# Mutating a minibinder against a plasmid maintenance system killer protein

The target is a plasmid maintenance system killer protein.

Target sequence: MIQSFADKDVEALFREGKRARRFAAIANVAERKLAQINSARTLADLAAIPGNRFEQLKGGRHGECSIRINDQFRCVFQWHRDGPHDVNIEDYHS

Starting binder: DDAYVEAIFAALERLAATPVARAEDPAGEEALREIAFGVNLLLFWIRRARRWGETEKAQRWIARVQGILDALDPERARPRELRRSLERVIAQ

Every structure and binding verdict here comes from computation, with nothing measured at the bench.

## Candidate 1: L41Q+F44R

Against the running best, for now the starting design, L41Q+F44R is predicted to make a far poorer binder. Both positions sit on binder helix 2, where L41 rests against target A35, Q36 and S39, and F44 against target F14 and A35. With polar replacements, no reliable complex emerges, plausibly because this patch needs a hydrophobic cover.

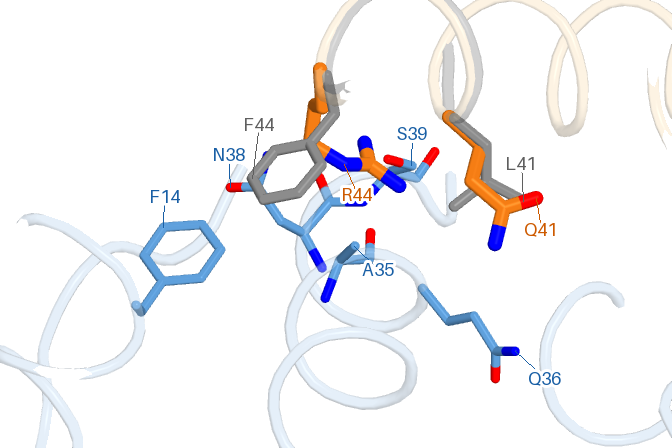
L41Q+F44R overlaid on the earlier pose near target F14, A35, Q36 and S39, with old side chains gray, new ones orange and target residues blue. Here and below, any dashes link polar atoms that lie close in one sampled model; some don't hold up in repeat predictions, and the text doesn't count them.

## Candidate 2: F44R

Following F44R alone, the target is expected to be bound far worse than by the running best. Trading the ring that covers target F14 and A35 for arginine is enough to leave the binder without a convincing placement. Burying a charge against nonpolar side chains is probably too costly.

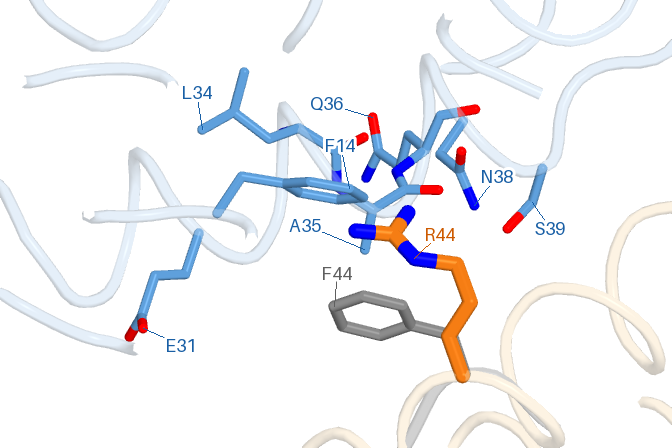
F44R overlaid on the earlier pose, beside target F14, E31 and A35.

## Candidate 3: F37R

The computed call on F37R is strongly unfavorable. On binder helix 2, F37 nestles among target Q36, S39, A40, D45 and I49. Arginine could in principle pair with target D45, yet no dependable binding mode appears, suggesting that the ring's fit matters more.

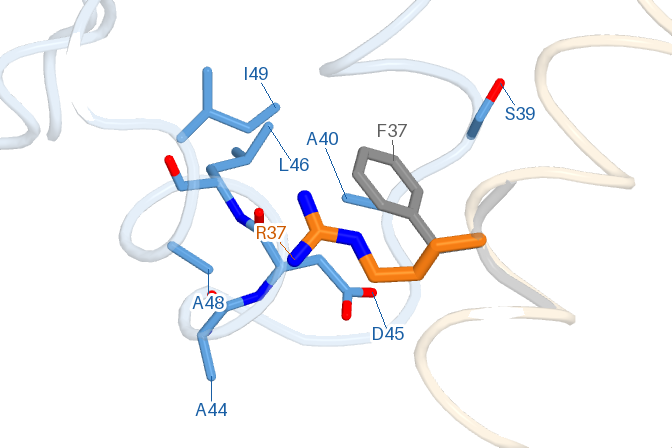
F37R overlaid on the earlier pose, among target S39, A40, D45 and I49.

## Candidate 4: F37A+N40D

In the predictions, F37A+N40D performs far worse than the running best. Alanine removes the same ring, while aspartate adds a charge one turn along, where binder N40 leans on target S39. The docking becomes uncertain, and either mutation could be responsible.

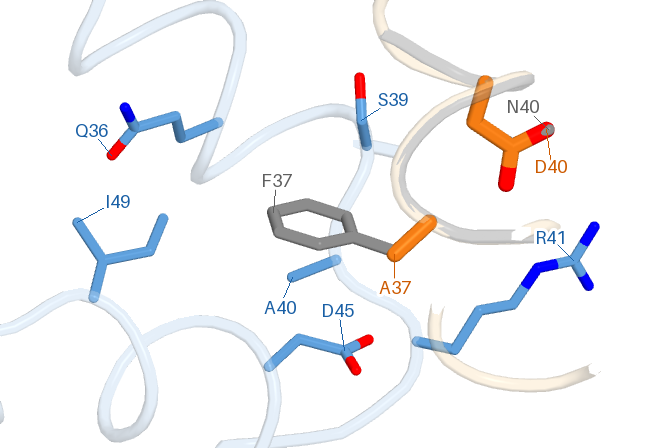
F37A+N40D overlaid on the earlier pose, near target S39, A40, D45 and I49.

## Candidate 5: W45E

Against the running best, W45E is predicted to make a better binder. The helix 2 tryptophan lies against target R32 and A35, whereas glutamate only grazes R32. Elsewhere, binder D1 gains a backbone hydrogen bond to target R32, binder F44 reaches target E31, and binder R48 hydrogen-bonds to target N28, though binder L41 leaves target S39.

A smaller, negative side chain may suit the nearby arginine and let its neighbors settle. W45E is carried forward.

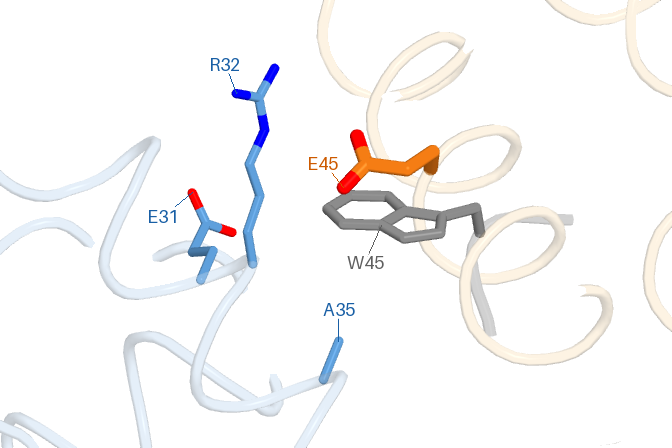
W45E beside target E31, R32 and A35.

## Candidate 6: D1E+R51E

Following D1E+R51E, predicted binding is worse than for the running best. At the binder's N-terminus, a salt bridge to target R32 replaces the backbone hydrogen bond. On helix 2, binder R51 loses its salt bridge to target E31, and the glutamate finds no lasting partner.

Binder R48 and W52 gain contacts with target N28, but binder F37, L41 and F44 lose target Q36, A35 and F14, respectively. Reversing a charge near an acidic patch may hurt, though neither mutation is tested alone.

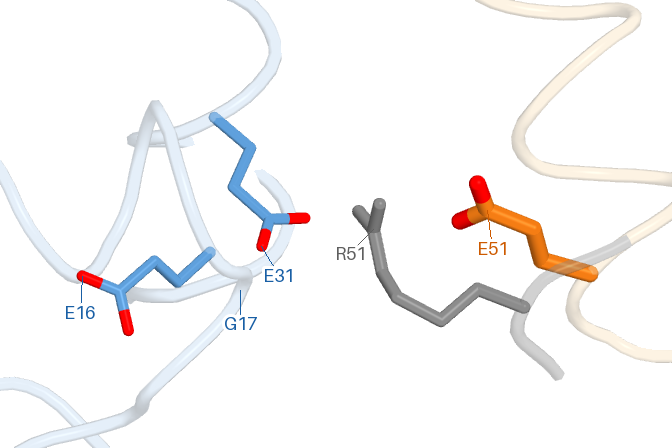
R51E near target E16, G17 and E31.

## Candidate 7: E45K+R48L

For E45K+R48L, the computed verdict is strongly unfavorable. On helix 2, binder R48 gives up its salt bridge to target E31 and hydrogen bond to target N28, and the leucine lies against target E16 and G17. The new lysine pairs with target E31 but sits near positive target R19.

The binder shifts, gaining contacts that include a salt bridge from its R51 to target E16, while its D1 and Y4 lose their hold. The new contacts apparently cannot repay the losses.

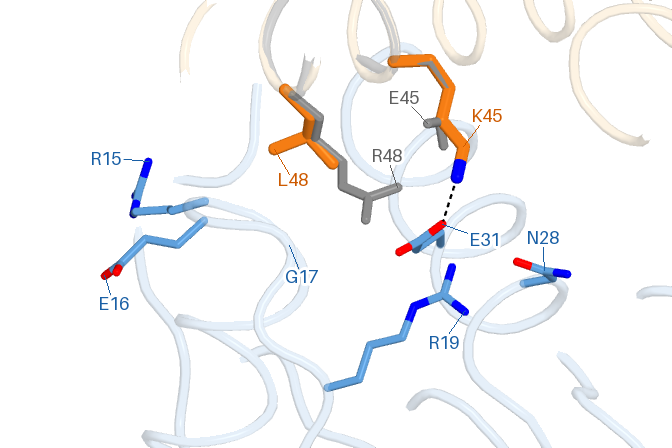
E45K+R48L with the old binder overlaid on the new pose, near target E16, G17, R19, N28 and E31.

## Candidate 8: E34A+P79A

The modelled E34A+P79A variant performs about on par with the running best. Neither binder E34, on helix 2, nor P79, on helix 4, keeps a consistent contact with the target, and nor do the alanines. That probably explains the tolerance. The pair is not kept.

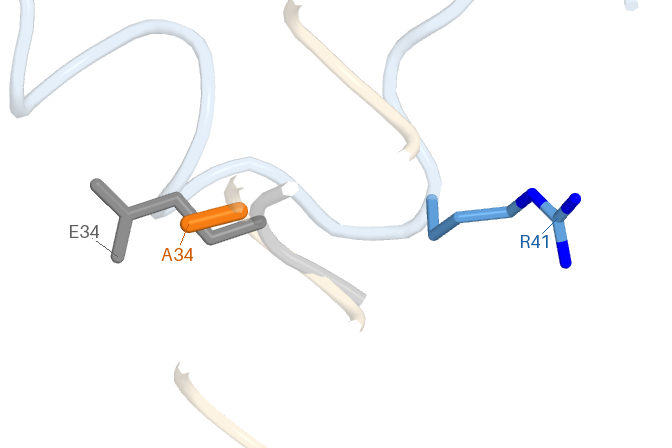
E34A with target R41.

## Candidate 9: Y4N

Y4N is predicted to leave the binder far poorer than the running best. On binder helix 1, tyrosine both lies against target R32 and hydrogen-bonds to target Q36. Asparagine yields no trustworthy complex. It can form hydrogen bonds too, but likely lacks the reach and broad face for both jobs.

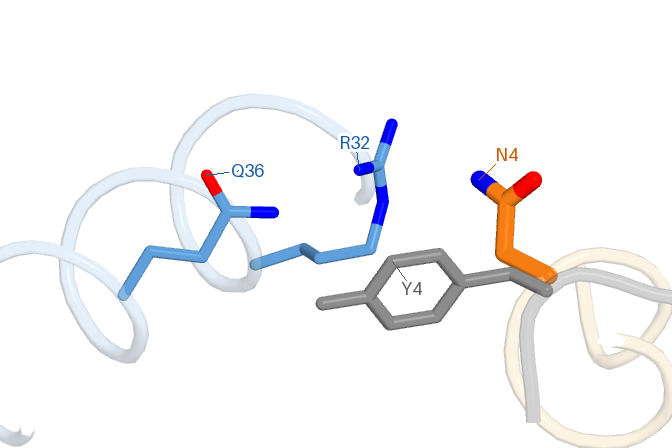
Y4N beside target R32 and Q36.

## Candidate 10: F44I

Following F44I, the target is expected to be held far less well than by the running best. Binder F44 now touches target F14, E31 and A35, and with isoleucine the placement is unresolved. Hydrophobicity alone seems insufficient, since a shorter, branched side chain may not fill the space of a flat ring.

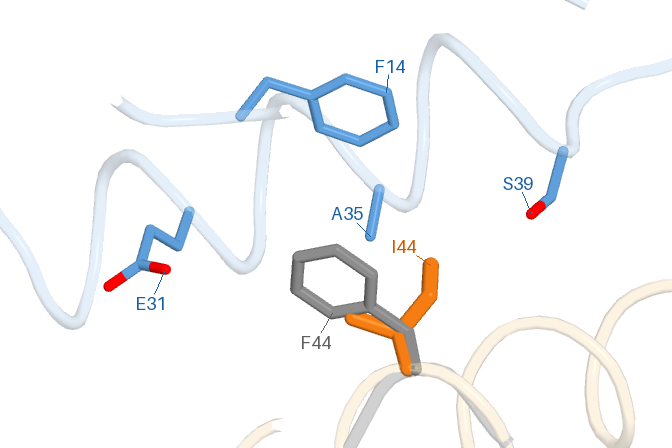
F44I overlaid on the earlier pose, beside target F14, E31 and A35.

## Candidate 11: E45H

The prediction for E45H is strongly unfavorable. Like glutamate, histidine only brushes target R32. Elsewhere, binder D1 loses its backbone hydrogen bond to that arginine and binder R51 its salt bridge to target E31, although binder R48 escapes the like charge of target R32. The negative charge may matter, but local contacts hardly explain so large a drop.

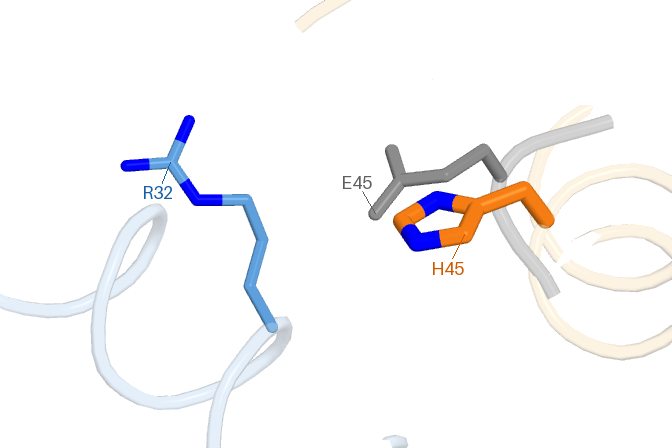
E45H beside target R32.

## Candidate 12: F37H

In the modelling, F37H fares far worse than the running best. Histidine keeps a ring at the position facing target A40, I49 and their neighbors, yet the binder finds no clear seat. This ring is smaller and more polar, so the site appears to want hydrophobic bulk.

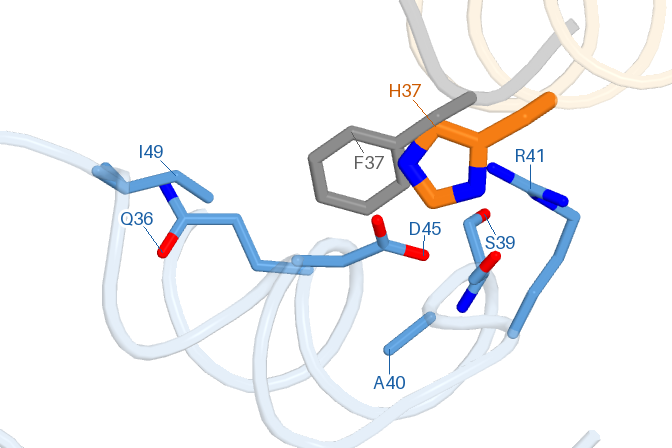
F37H among target Q36, S39, A40, D45 and I49.

## Candidate 13: R48S

Against the running best, R48S is predicted to give a much poorer binder. Serine removes a positive charge near target R19 and R32, but is probably too short to reach target E31 and N28 as arginine does. No credible complex results, suggesting that those bonds outweigh any repulsion.

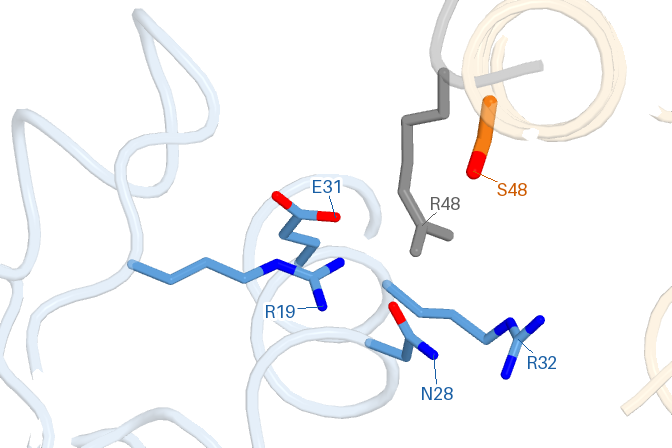
R48S near target R19, N28, E31 and R32.

## Candidate 14: R33Q+L41F

With R33Q+L41F, binding is expected to fall far below the running best. Binder R33, on helix 2, has no regular target partner, while binder L41 fits against target A35 and Q36. The variant cannot be placed reliably. Crowding by the larger phenylalanine is plausible, but the two effects cannot be separated.

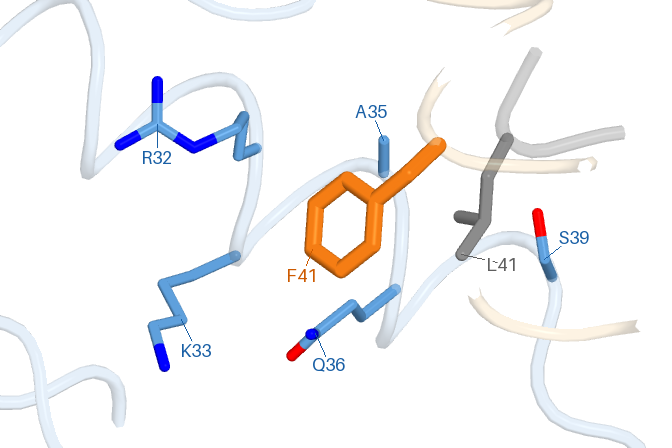
L41F near target R32, A35, Q36 and S39.

## Candidate 15: F37H+F44L

The computed call on F37H+F44L is heavily unfavorable. The binder loses both the phenylalanine facing target I49 and the one facing target F14, and its position becomes uncertain. F37H is already damaging alone, so this says little about leucine at binder position 44.

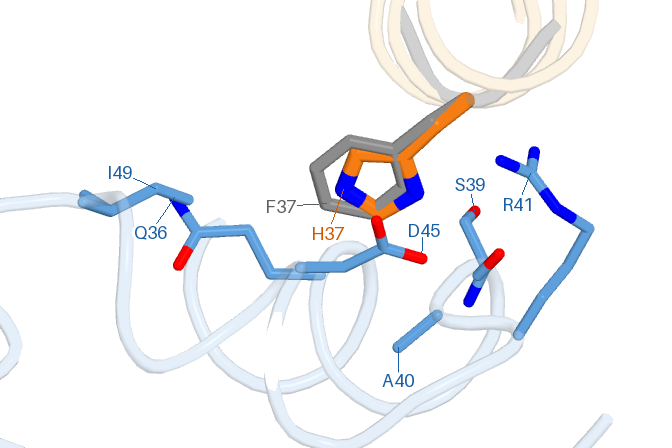
F37H overlaid on the earlier pose, among target Q36, S39, A40, D45 and I49.

## Candidate 16: R48E

The R48E variant is predicted to perform far worse than the running best. Glutamate might complement target R19 and R32, but it puts a like charge where arginine pairs with target E31, and no settled binding mode emerges. Together with the serine and leucine variants, this suggests a need for a long, positive side chain.

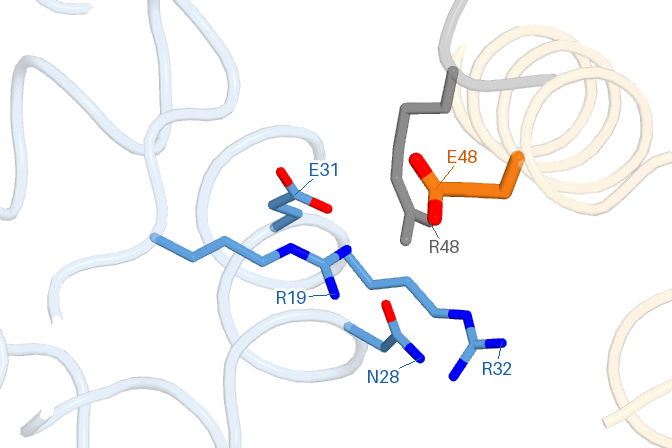
R48E near target R19, N28, E31 and R32.

## Candidate 17: V5P+R33H

Against the running best, V5P+R33H is predicted to make a better binder. Neither original residue consistently touches the target. Now the proline on helix 1 skims target R32, while the histidine on helix 2 rests against target R41 and D45 and hydrogen-bonds to the latter. Binder R48 loses its packing against target E31 but keeps the salt bridge.

Histidine's added contacts are a tempting explanation, though proline can also suit the start of a helix. Both mutations are carried forward, with the credit undivided.

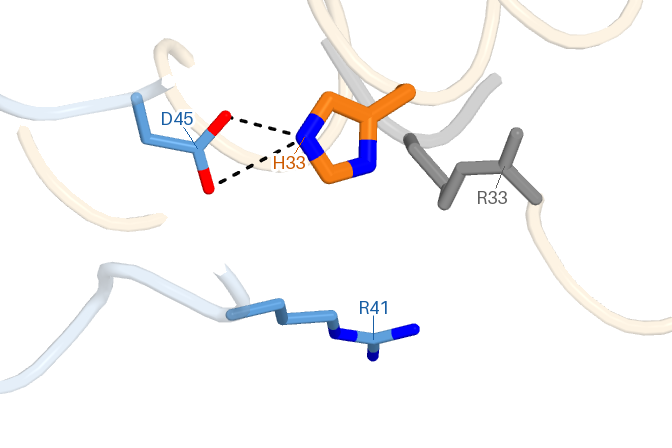
R33H beside target R41 and D45.

## Candidate 18: E45D+R51N

Following E45D+R51N, the target is expected to be bound far worse than by the running best. In that design, binder E45 now forms a salt bridge with target R32. Binder R51 pairs with target E31 and lies along target E16, hydrogen-bonding to its backbone. Both replacements are shorter, and no firm docking is found. Lost reach or the lost positive charge could be the cause.

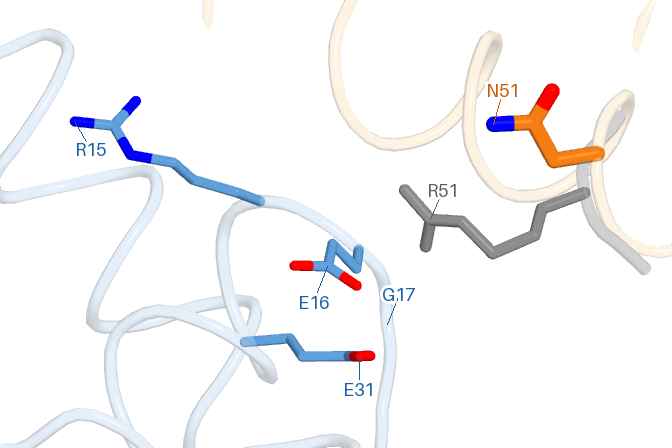
R51N near target R15, E16, G17 and E31.

## Candidate 19: E45W+P79A

For E45W+P79A, the predicted effect is strongly unfavorable. Tryptophan trades the salt bridge with target R32 for packing, and binder N40 and L41 regain target S39. Binder position 79 still has no stable contact. The lost charge pair is the likelier cause, given candidates 5 and 8, though it is not isolated here.

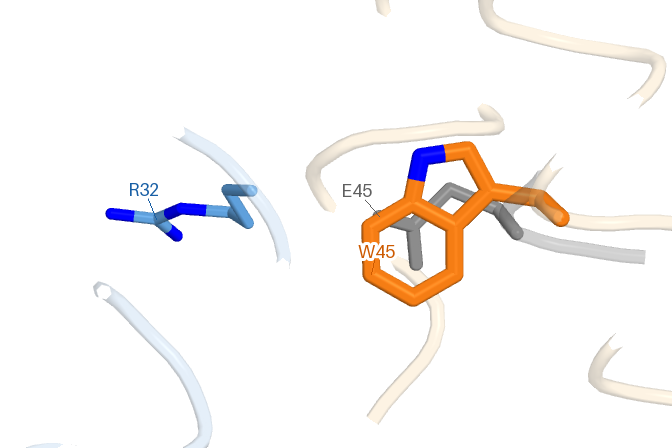
E45W beside target R32.

## What this target wants from a binder

The best design overall is V5P+R33H+W45E, predicted to bind far better than the start, with a confidently modelled interface.

Final sequence: DDAYPEAIFAALERLAATPVARAEDPAGEEALHEIAFGVNLLLFEIRRARRWGETEKAQRWIARVQGILDALDPERARPRELRRSLERVIAQ

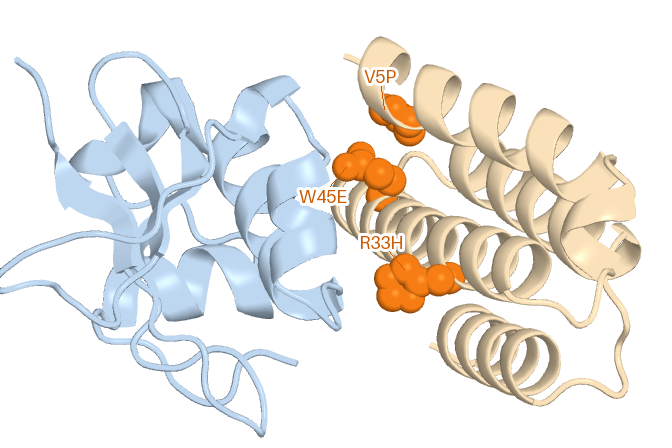
The final complex, with the target pale blue, the binder pale orange and the side chains of V5P+R33H+W45E as orange spheres.

The predictions favor a hydrophobic core on binder helix 2: phenylalanine at 37 against the target patch around A40 and I49, and phenylalanine at 44 against target F14 and A35. Between them, binder L41 covers target A35 and Q36, though it is only ever mutated alongside another position.

Around that core, they favor long side chains of complementary charge. Binder R48 and R51 pair with target E31, and binder E45 with target R32. Binder Y4 bridges target R32 and Q36, with binder D1 also holding R32. Binder H33, facing target R41 and D45, is favored together with binder P5.

The modelled outcomes argue against shrinking or charging the binder's core rings, replacing its Y4 with a small polar residue, or removing its charges at 45 and 48. Even mild-looking swaps such as F37H and F44I carry large predicted costs, whereas alanines at binder positions 34 and 79, which make no lasting contact, change little.